# Mutational analysis of a minibinder against archaeal ribosomal protein uL22

The target was the archaeal large ribosomal subunit protein uL22.

Target sequence: MPTWGYSSHKYDPDRMVRASGRDLRISPKEATEVCNAIRYMFLEDAIEYLKRVISKKEAIPYRRYKKKIAHKAGLGERFGIPSGRYPVKACKEIIKVLENARANAENKGLNIENLRISHICAQKGSVIKSYIPRAFGRATPFFHPLTHIEVVVEEVSR

Starting binder sequence: MVELLEEMLDLIEERQDELIALWDRQRVVVERMKEAGGEEVGKRVEARVLRTFYRQMQPLQKMEREVFAELQEAEAEEEQ

All structures and binding changes reported here were computed predictions, not measurements.

Round 1. The model suggested that R27Q hindered recognition of the target relative to the starting binder, which served as the template. Arg27, in binder helix 1, had only grazed target His9 and Lys10, and the glutamine variant could not be placed reliably on the target. Such faint contacts did not explain the decline. The mutation was discarded.

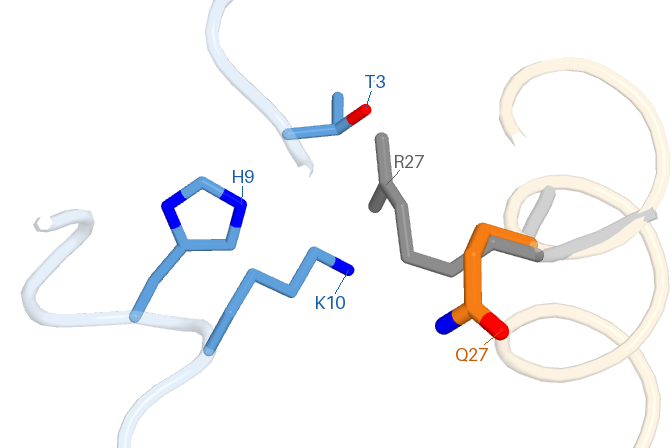
R27Q overlaid on the template's pose near target Thr3, His9 and Lys10, with the old side chain in gray, the new one in orange and target residues in blue. In every panel, a dashed line is a polar contact in that particular model; the text goes by what most predictions agree on, which may be fewer bonds.

Round 2. R51S tied with the template in predicted binding. Arg51, in binder helix 2, had hydrogen-bonded to target Ser157 and rested against Ser157 and Arg158, whereas the short serine scarcely reached this loop. Binder Glu13 also lost its salt bridge to target Lys66. These interactions therefore appeared dispensable, but the template was kept.

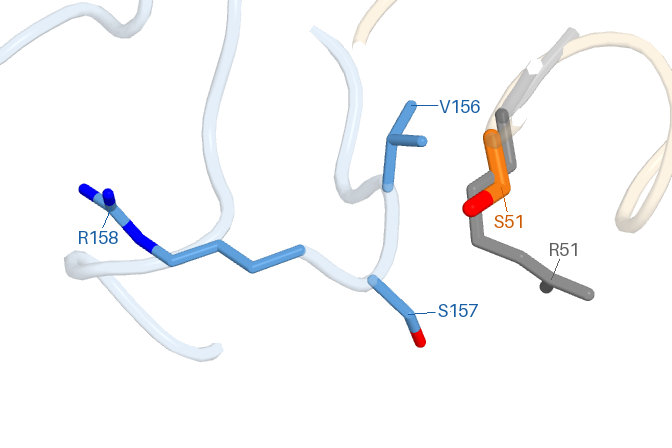
R51S beside target Val156, Ser157 and Arg158.

Round 3. As a result of E13Y/Q58I/F68L, predicted affinity fell. Binder Glu13 had formed salt bridges with target Arg63 and Lys66, binder Gln58 had lain against target Phe42, and binder Phe68 had covered target Ala59, Pro61 and Gly84. No dependable binding mode emerged for the variant. Removing an acid from a basic patch or a ring from a proline-containing surface could each have been costly, but the effects were not separated. None of the mutations was retained.

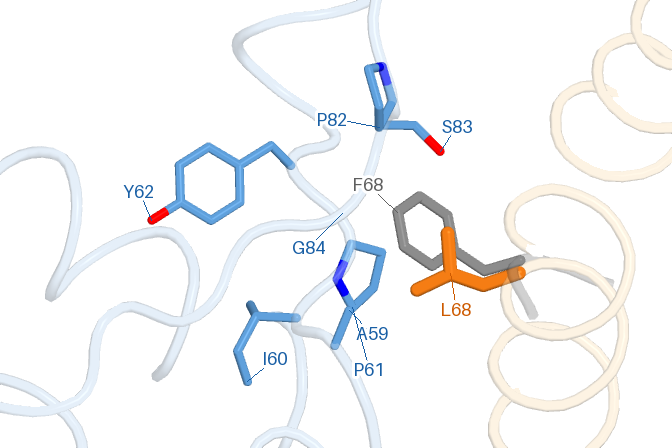
F68L beside target Ala59 to Tyr62 and Pro82 to Gly84.

Round 4. The Y54Q variant was predicted to bind worse than the template. Tyr54, in binder helix 2, had nestled among target Tyr40, Arg116 and Val156; with glutamine there, the binder's placement became uncertain. A flexible amide probably could not replace the broad ring against these aromatic and aliphatic surfaces. The binder kept Tyr54.

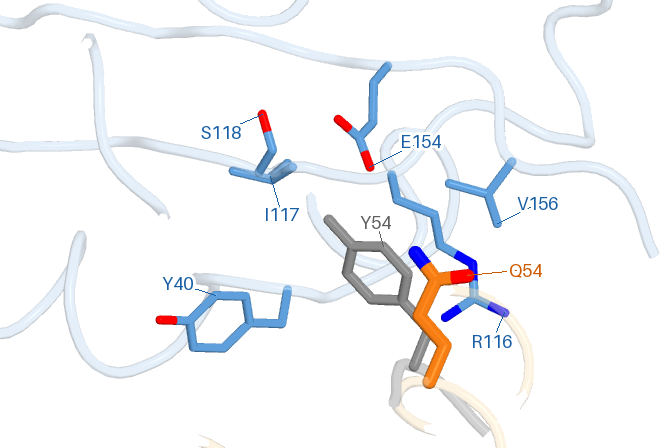
Y54Q overlaid on the template's pose near target Tyr40, Arg116, Glu154 and Val156.

Round 5. R65V loosened the binder's modelled hold on the target. Arg65, in binder helix 2, had leaned on target Tyr49 and formed a salt bridge with target Glu58, although it also lay near the like-charged target Arg52. The valine variant had no well-defined bound position. Short and uncharged, valine presumably gave up more in attraction than it saved in repulsion, and it is also less suited to a helix. It was not adopted.

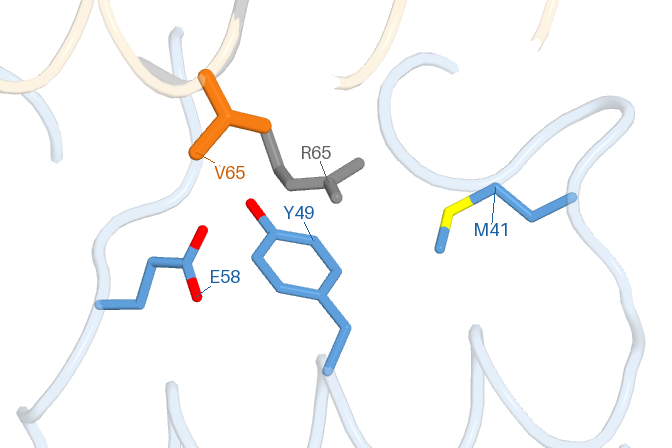
R65V overlaid on the template's pose near target Met41, Tyr49 and Glu58.

Round 6. The model indicated that E13Q/I20Y/Y54N impaired recognition of the target. The mutations neutralized the acid paired with target Arg63 and Lys66, enlarged a helix 1 side chain touching target Tyr40, and removed the ring lying against target Tyr40, Arg116 and Val156. The new contacts could not be assigned with confidence. Loss of binder Tyr54 was a plausible cause given round 4, though the other mutations may have contributed. The template was unchanged.

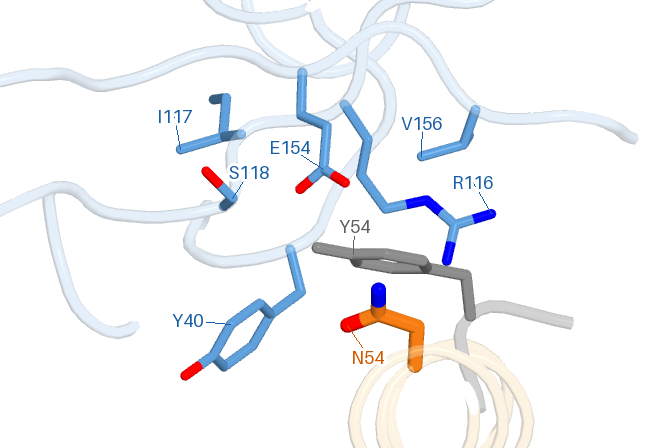
Y54N among target Tyr40, Arg116, Glu154 and Val156.

Round 7. I20V/Q72L produced a large gain in predicted affinity. Binder Val20 touched target Tyr40, as isoleucine had. In helix 2, binder Gln72 had only skimmed target Ala59, Gly84 and Tyr86, whereas leucine settled against target Arg85. The binder shifted, bringing its Tyr54 against target Glu154 and its Arg65 away from target Arg52, while its Arg51 lost a hydrogen bond to target Ser157. A smaller side chain at one site and a more hydrophobic one at the other may have improved the seating, but neither was tested alone. The variant became the template.

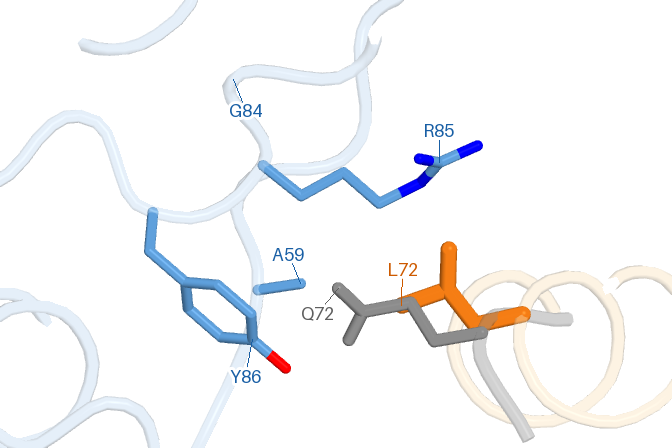
Q72L near target Ala59, Gly84, Arg85 and Tyr86.

Round 8. The L9W/R27I variant was expected to bind about as well as the template. Both mutations lay in helix 1. Binder Leu9 had contacted target Lys66, and tryptophan extended that contact across target Pro61, Tyr62 and Arg63. Binder Ile27 rested on target Ser8, which arginine had merely brushed. The pose moved, and binder Trp23 met target His9 and Tyr40. The broader contact brought no evident benefit, and neither mutation was kept.

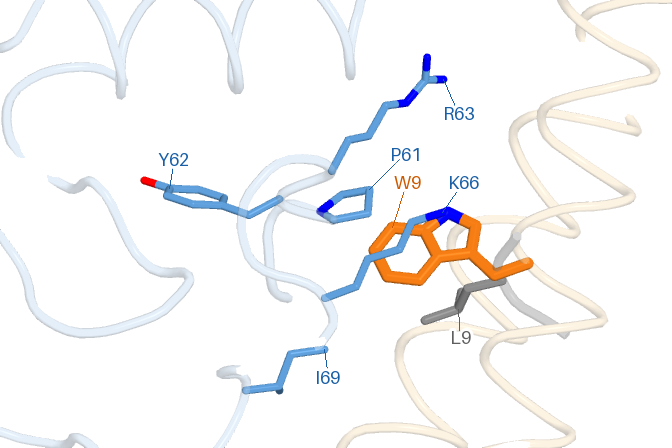
L9W beside target Pro61, Tyr62, Arg63 and Lys66.

Round 9. E79A left the predicted hold on the target as it was. Neither glutamate nor alanine made a persistent target contact from this position at the end of binder helix 2, consistent with the neutral result. The pose shifted and binder Phe68 lost contact with target Arg85, without apparent cost. The template retained Glu79.

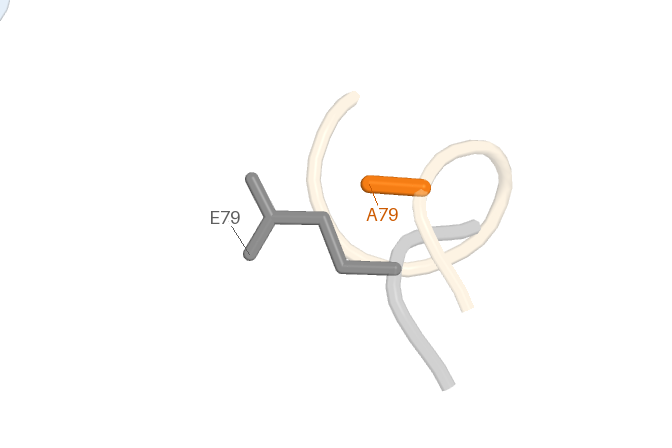
E79A, with no target residue close enough to be drawn.

Round 10. The model suggested that V20I/Y54F greatly hindered recognition of the target. Binder residue 20 still touched target Tyr40. In the shifted pose, binder Phe54 stayed against target Tyr40, Arg116 and Val156 and reached Ser118, but lost the tyrosine's packing and hydrogen bond with target Glu154. The missing hydroxyl offered one explanation and the partial reversal of round 7 another; the variant could not distinguish them. Both mutations were rejected.

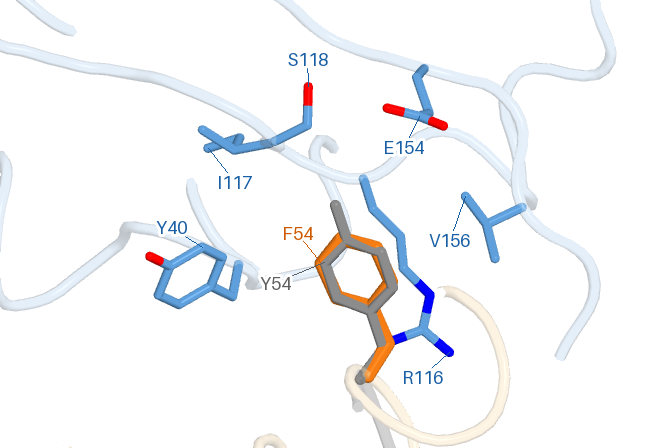
Y54F among target Tyr40, Arg116, Ser118, Glu154 and Val156.

Round 11. In predicted binding, W23R had the advantage over the template. Trp23, in binder helix 1, had made no lasting target contact, while arginine lightly touched target His9, Tyr40 and Ser118. The binder repositioned, restoring the hydrogen bond from its Arg51 to target Ser157 but bringing its Arg27 near the like-charged target Arg15. A flexible polar side chain may have been easier to accommodate than a bulky ring, although the contacts gave no clear explanation. W23R was carried forward.

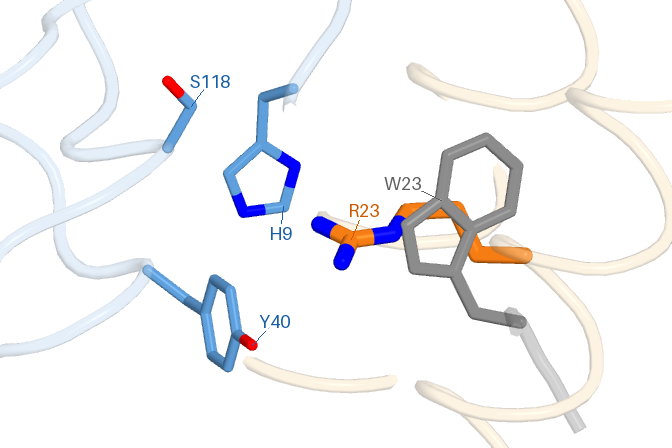
W23R near target His9, Tyr40 and Ser118.

Round 12. As a result of Y54L/E79D, computed affinity dropped sharply. Binder Leu54 contacted target Tyr40, Phe42 and Arg116 but lost Val156 and Glu154, including the hydrogen bond to the latter. Binder Glu79 had touched target Phe79 in this template, whereas aspartate found no stable partner. The pose also moved, and binder Glu31 no longer lay against target Lys10. Rounds 4 and 9 pointed to loss of the tyrosine as the likelier cause, suggesting that hydrophobicity alone was insufficient there. The variant was discarded.

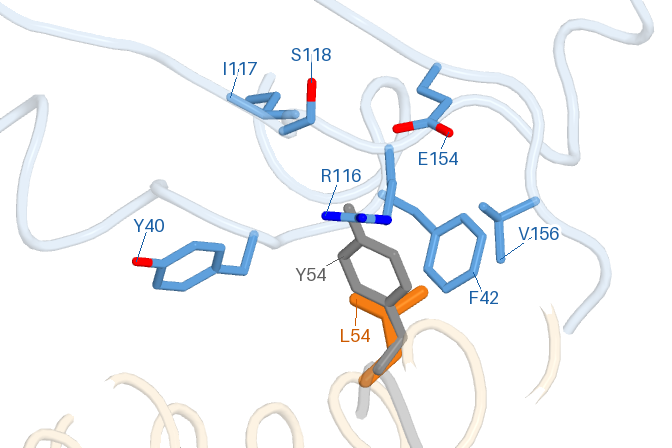
Y54L among target Tyr40, Phe42, Arg116, Glu154 and Val156.

Round 13. The E31F variant and the template were predicted to bind about equally. Glu31, in binder helix 1, had lain alongside target Lys10 in a salt bridge, whereas phenylalanine did not consistently engage the target. Binder Arg27 also moved away from target Arg15. Either the salt bridge mattered little or reduced repulsion offset its loss. The binder kept Glu31.

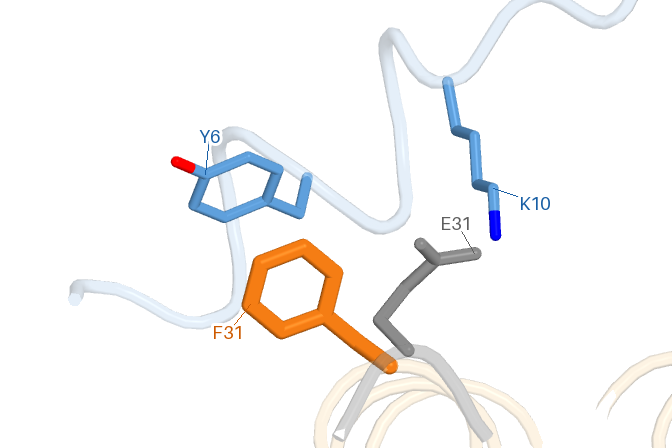
E31F near target Tyr6 and Lys10.

Round 14. L50V left the modelled hold on the target essentially unchanged. Valine preserved the contact that leucine had made from binder helix 2 to target Val156, so a smaller aliphatic group seemed sufficient. As the pose adjusted, binder Gln58 gained a hydrogen bond to target Arg116, and binder Arg27 drew away from target Arg15. The template was not replaced.

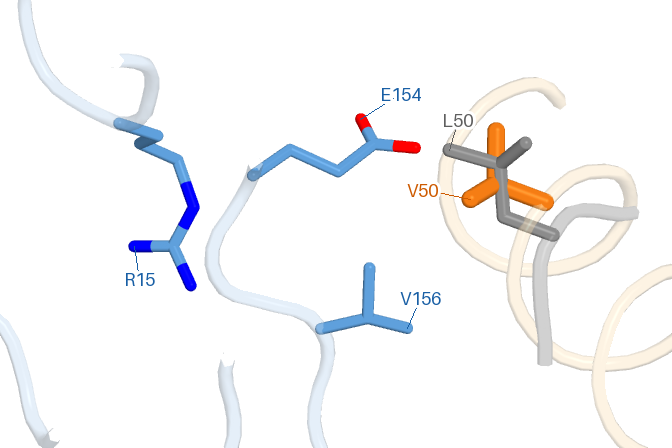
L50V beside target Arg15, Glu154 and Val156.

Round 15. The model suggested that R27L/E64Y enhanced recognition of the target. Binder Leu27 rested on target His9, replacing an arginine that had lain close to the positive target Arg15. In helix 2, binder residue 64 exchanged a salt bridge with target Arg63 for tyrosine packing against Pro61 and Arg63. Binder Arg51 lost a hydrogen bond to target Ser157. Either new packing contact could have helped; relief of repulsion alone seemed less likely, as it had accompanied no gain in rounds 13 and 14. Both mutations entered the template.

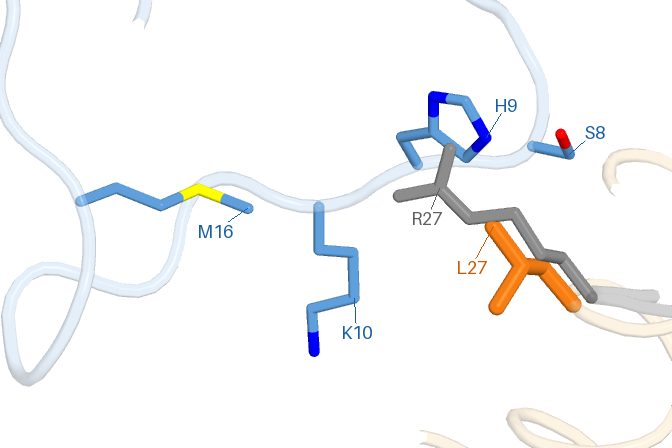
R27L near target Ser8, His9, Lys10 and Met16.

Round 16. Against the template, L50V/Q58D/E79A came out ahead in predicted binding. Binder Val50 maintained contact with target Val156, and binder residue 79 remained unengaged. Binder Gln58 had touched target Phe42 and hydrogen-bonded to the backbone of target Tyr40; aspartate instead formed a salt bridge with target Arg116. Elsewhere, binder Glu31 paired with target Lys10, and binder Leu71 and Glu75 gained contacts with target Ser83. Binder Arg65 released target Tyr49 and Glu58, and binder Arg51 stopped packing against target Arg158. Because L50V and E79A had each been neutral on earlier templates, Q58D was the likeliest contributor, though it was not isolated. All three were carried forward.

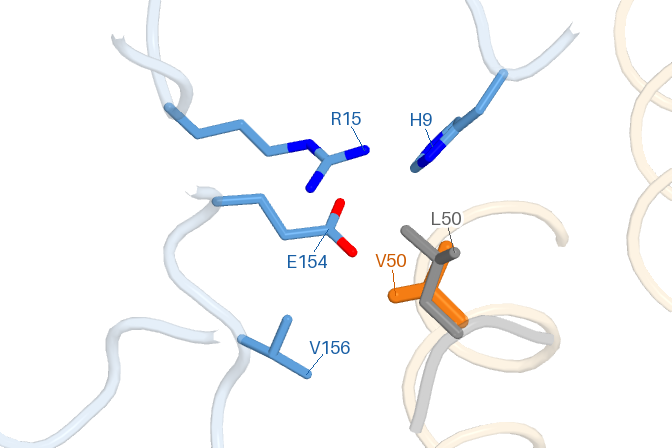
L50V near target His9, Arg15, Glu154 and Val156.

Round 17. As a result of R23Y/E75N, predicted affinity declined. Binder Tyr23 hydrogen-bonded to target His9, which arginine had only grazed. Late in helix 2, binder Glu75 had formed a salt bridge with target Lys66 and hydrogen bonds with target Ser83, whereas asparagine kept only a glancing contact with Ser83. Binder Glu6 also lost its salt bridge to target Lys66, and binder Leu71 left target Ser83. Disruption of this network by a shorter, neutral side chain plausibly outweighed the new hydrogen bond, although a bulky ring at binder position 23 may also have been unfavorable. Neither mutation was retained.

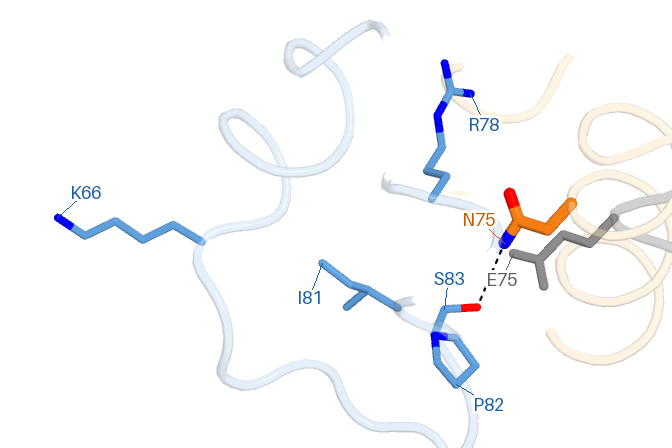
E75N near target Lys66, Arg78, Pro82 and Ser83.

The best design overall was the round 16 variant, which was predicted to bind far better than the starting binder and had a confidently modelled interface. It carried I20V/W23R/R27L/L50V/Q58D/E64Y/Q72L/E79A.

Final binder sequence: MVELLEEMLDLIEERQDELVALRDRQLVVVERMKEAGGEEVGKRVEARVVRTFYRQMDPLQKMYREVFAELLEAEAEEAQ

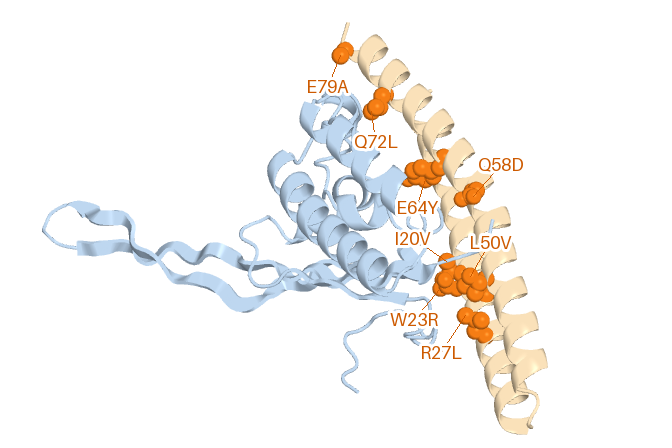
The final complex, with the target in pale blue, the binder in pale orange and side chains that differ from the start as orange spheres.

Taken together, the predictions favored a binder centered on Tyr54, with its ring against target Tyr40, Arg116 and Val156 and its hydroxyl bonded to target Glu154. Nonpolar binder residues Val20, Phe53 and Met57 surrounded target Tyr40, and an acid at binder position 58 complemented target Arg116. Either leucine or valine served at binder position 50. Along helix 1, the model preferred arginine to tryptophan at position 23, and leucine at position 27 was favored in combination with binder Tyr64.

At the target loops around Pro61 and Ser83, the favored design presented aromatic Tyr64 and Phe68 and aliphatic Leu71 and Leu72. Its acidic Glu6, Asp10, Glu13 and Glu75 matched the basic patch formed by target Arg63, Lys66 and Lys67, although none of these binder residues was varied alone. Binder positions 31, 51 and 79 tolerated the single mutations tested, and extra bulk at position 9 brought no benefit alongside R27I.

The predictions argued against glutamine at binder position 27, valine at position 65, and combinations that removed the charge from Glu13 or Glu75. Most consistently, they disfavored replacing binder Tyr54: every variant lacking it ranked lower, whether the substitute was polar, aliphatic or aromatic.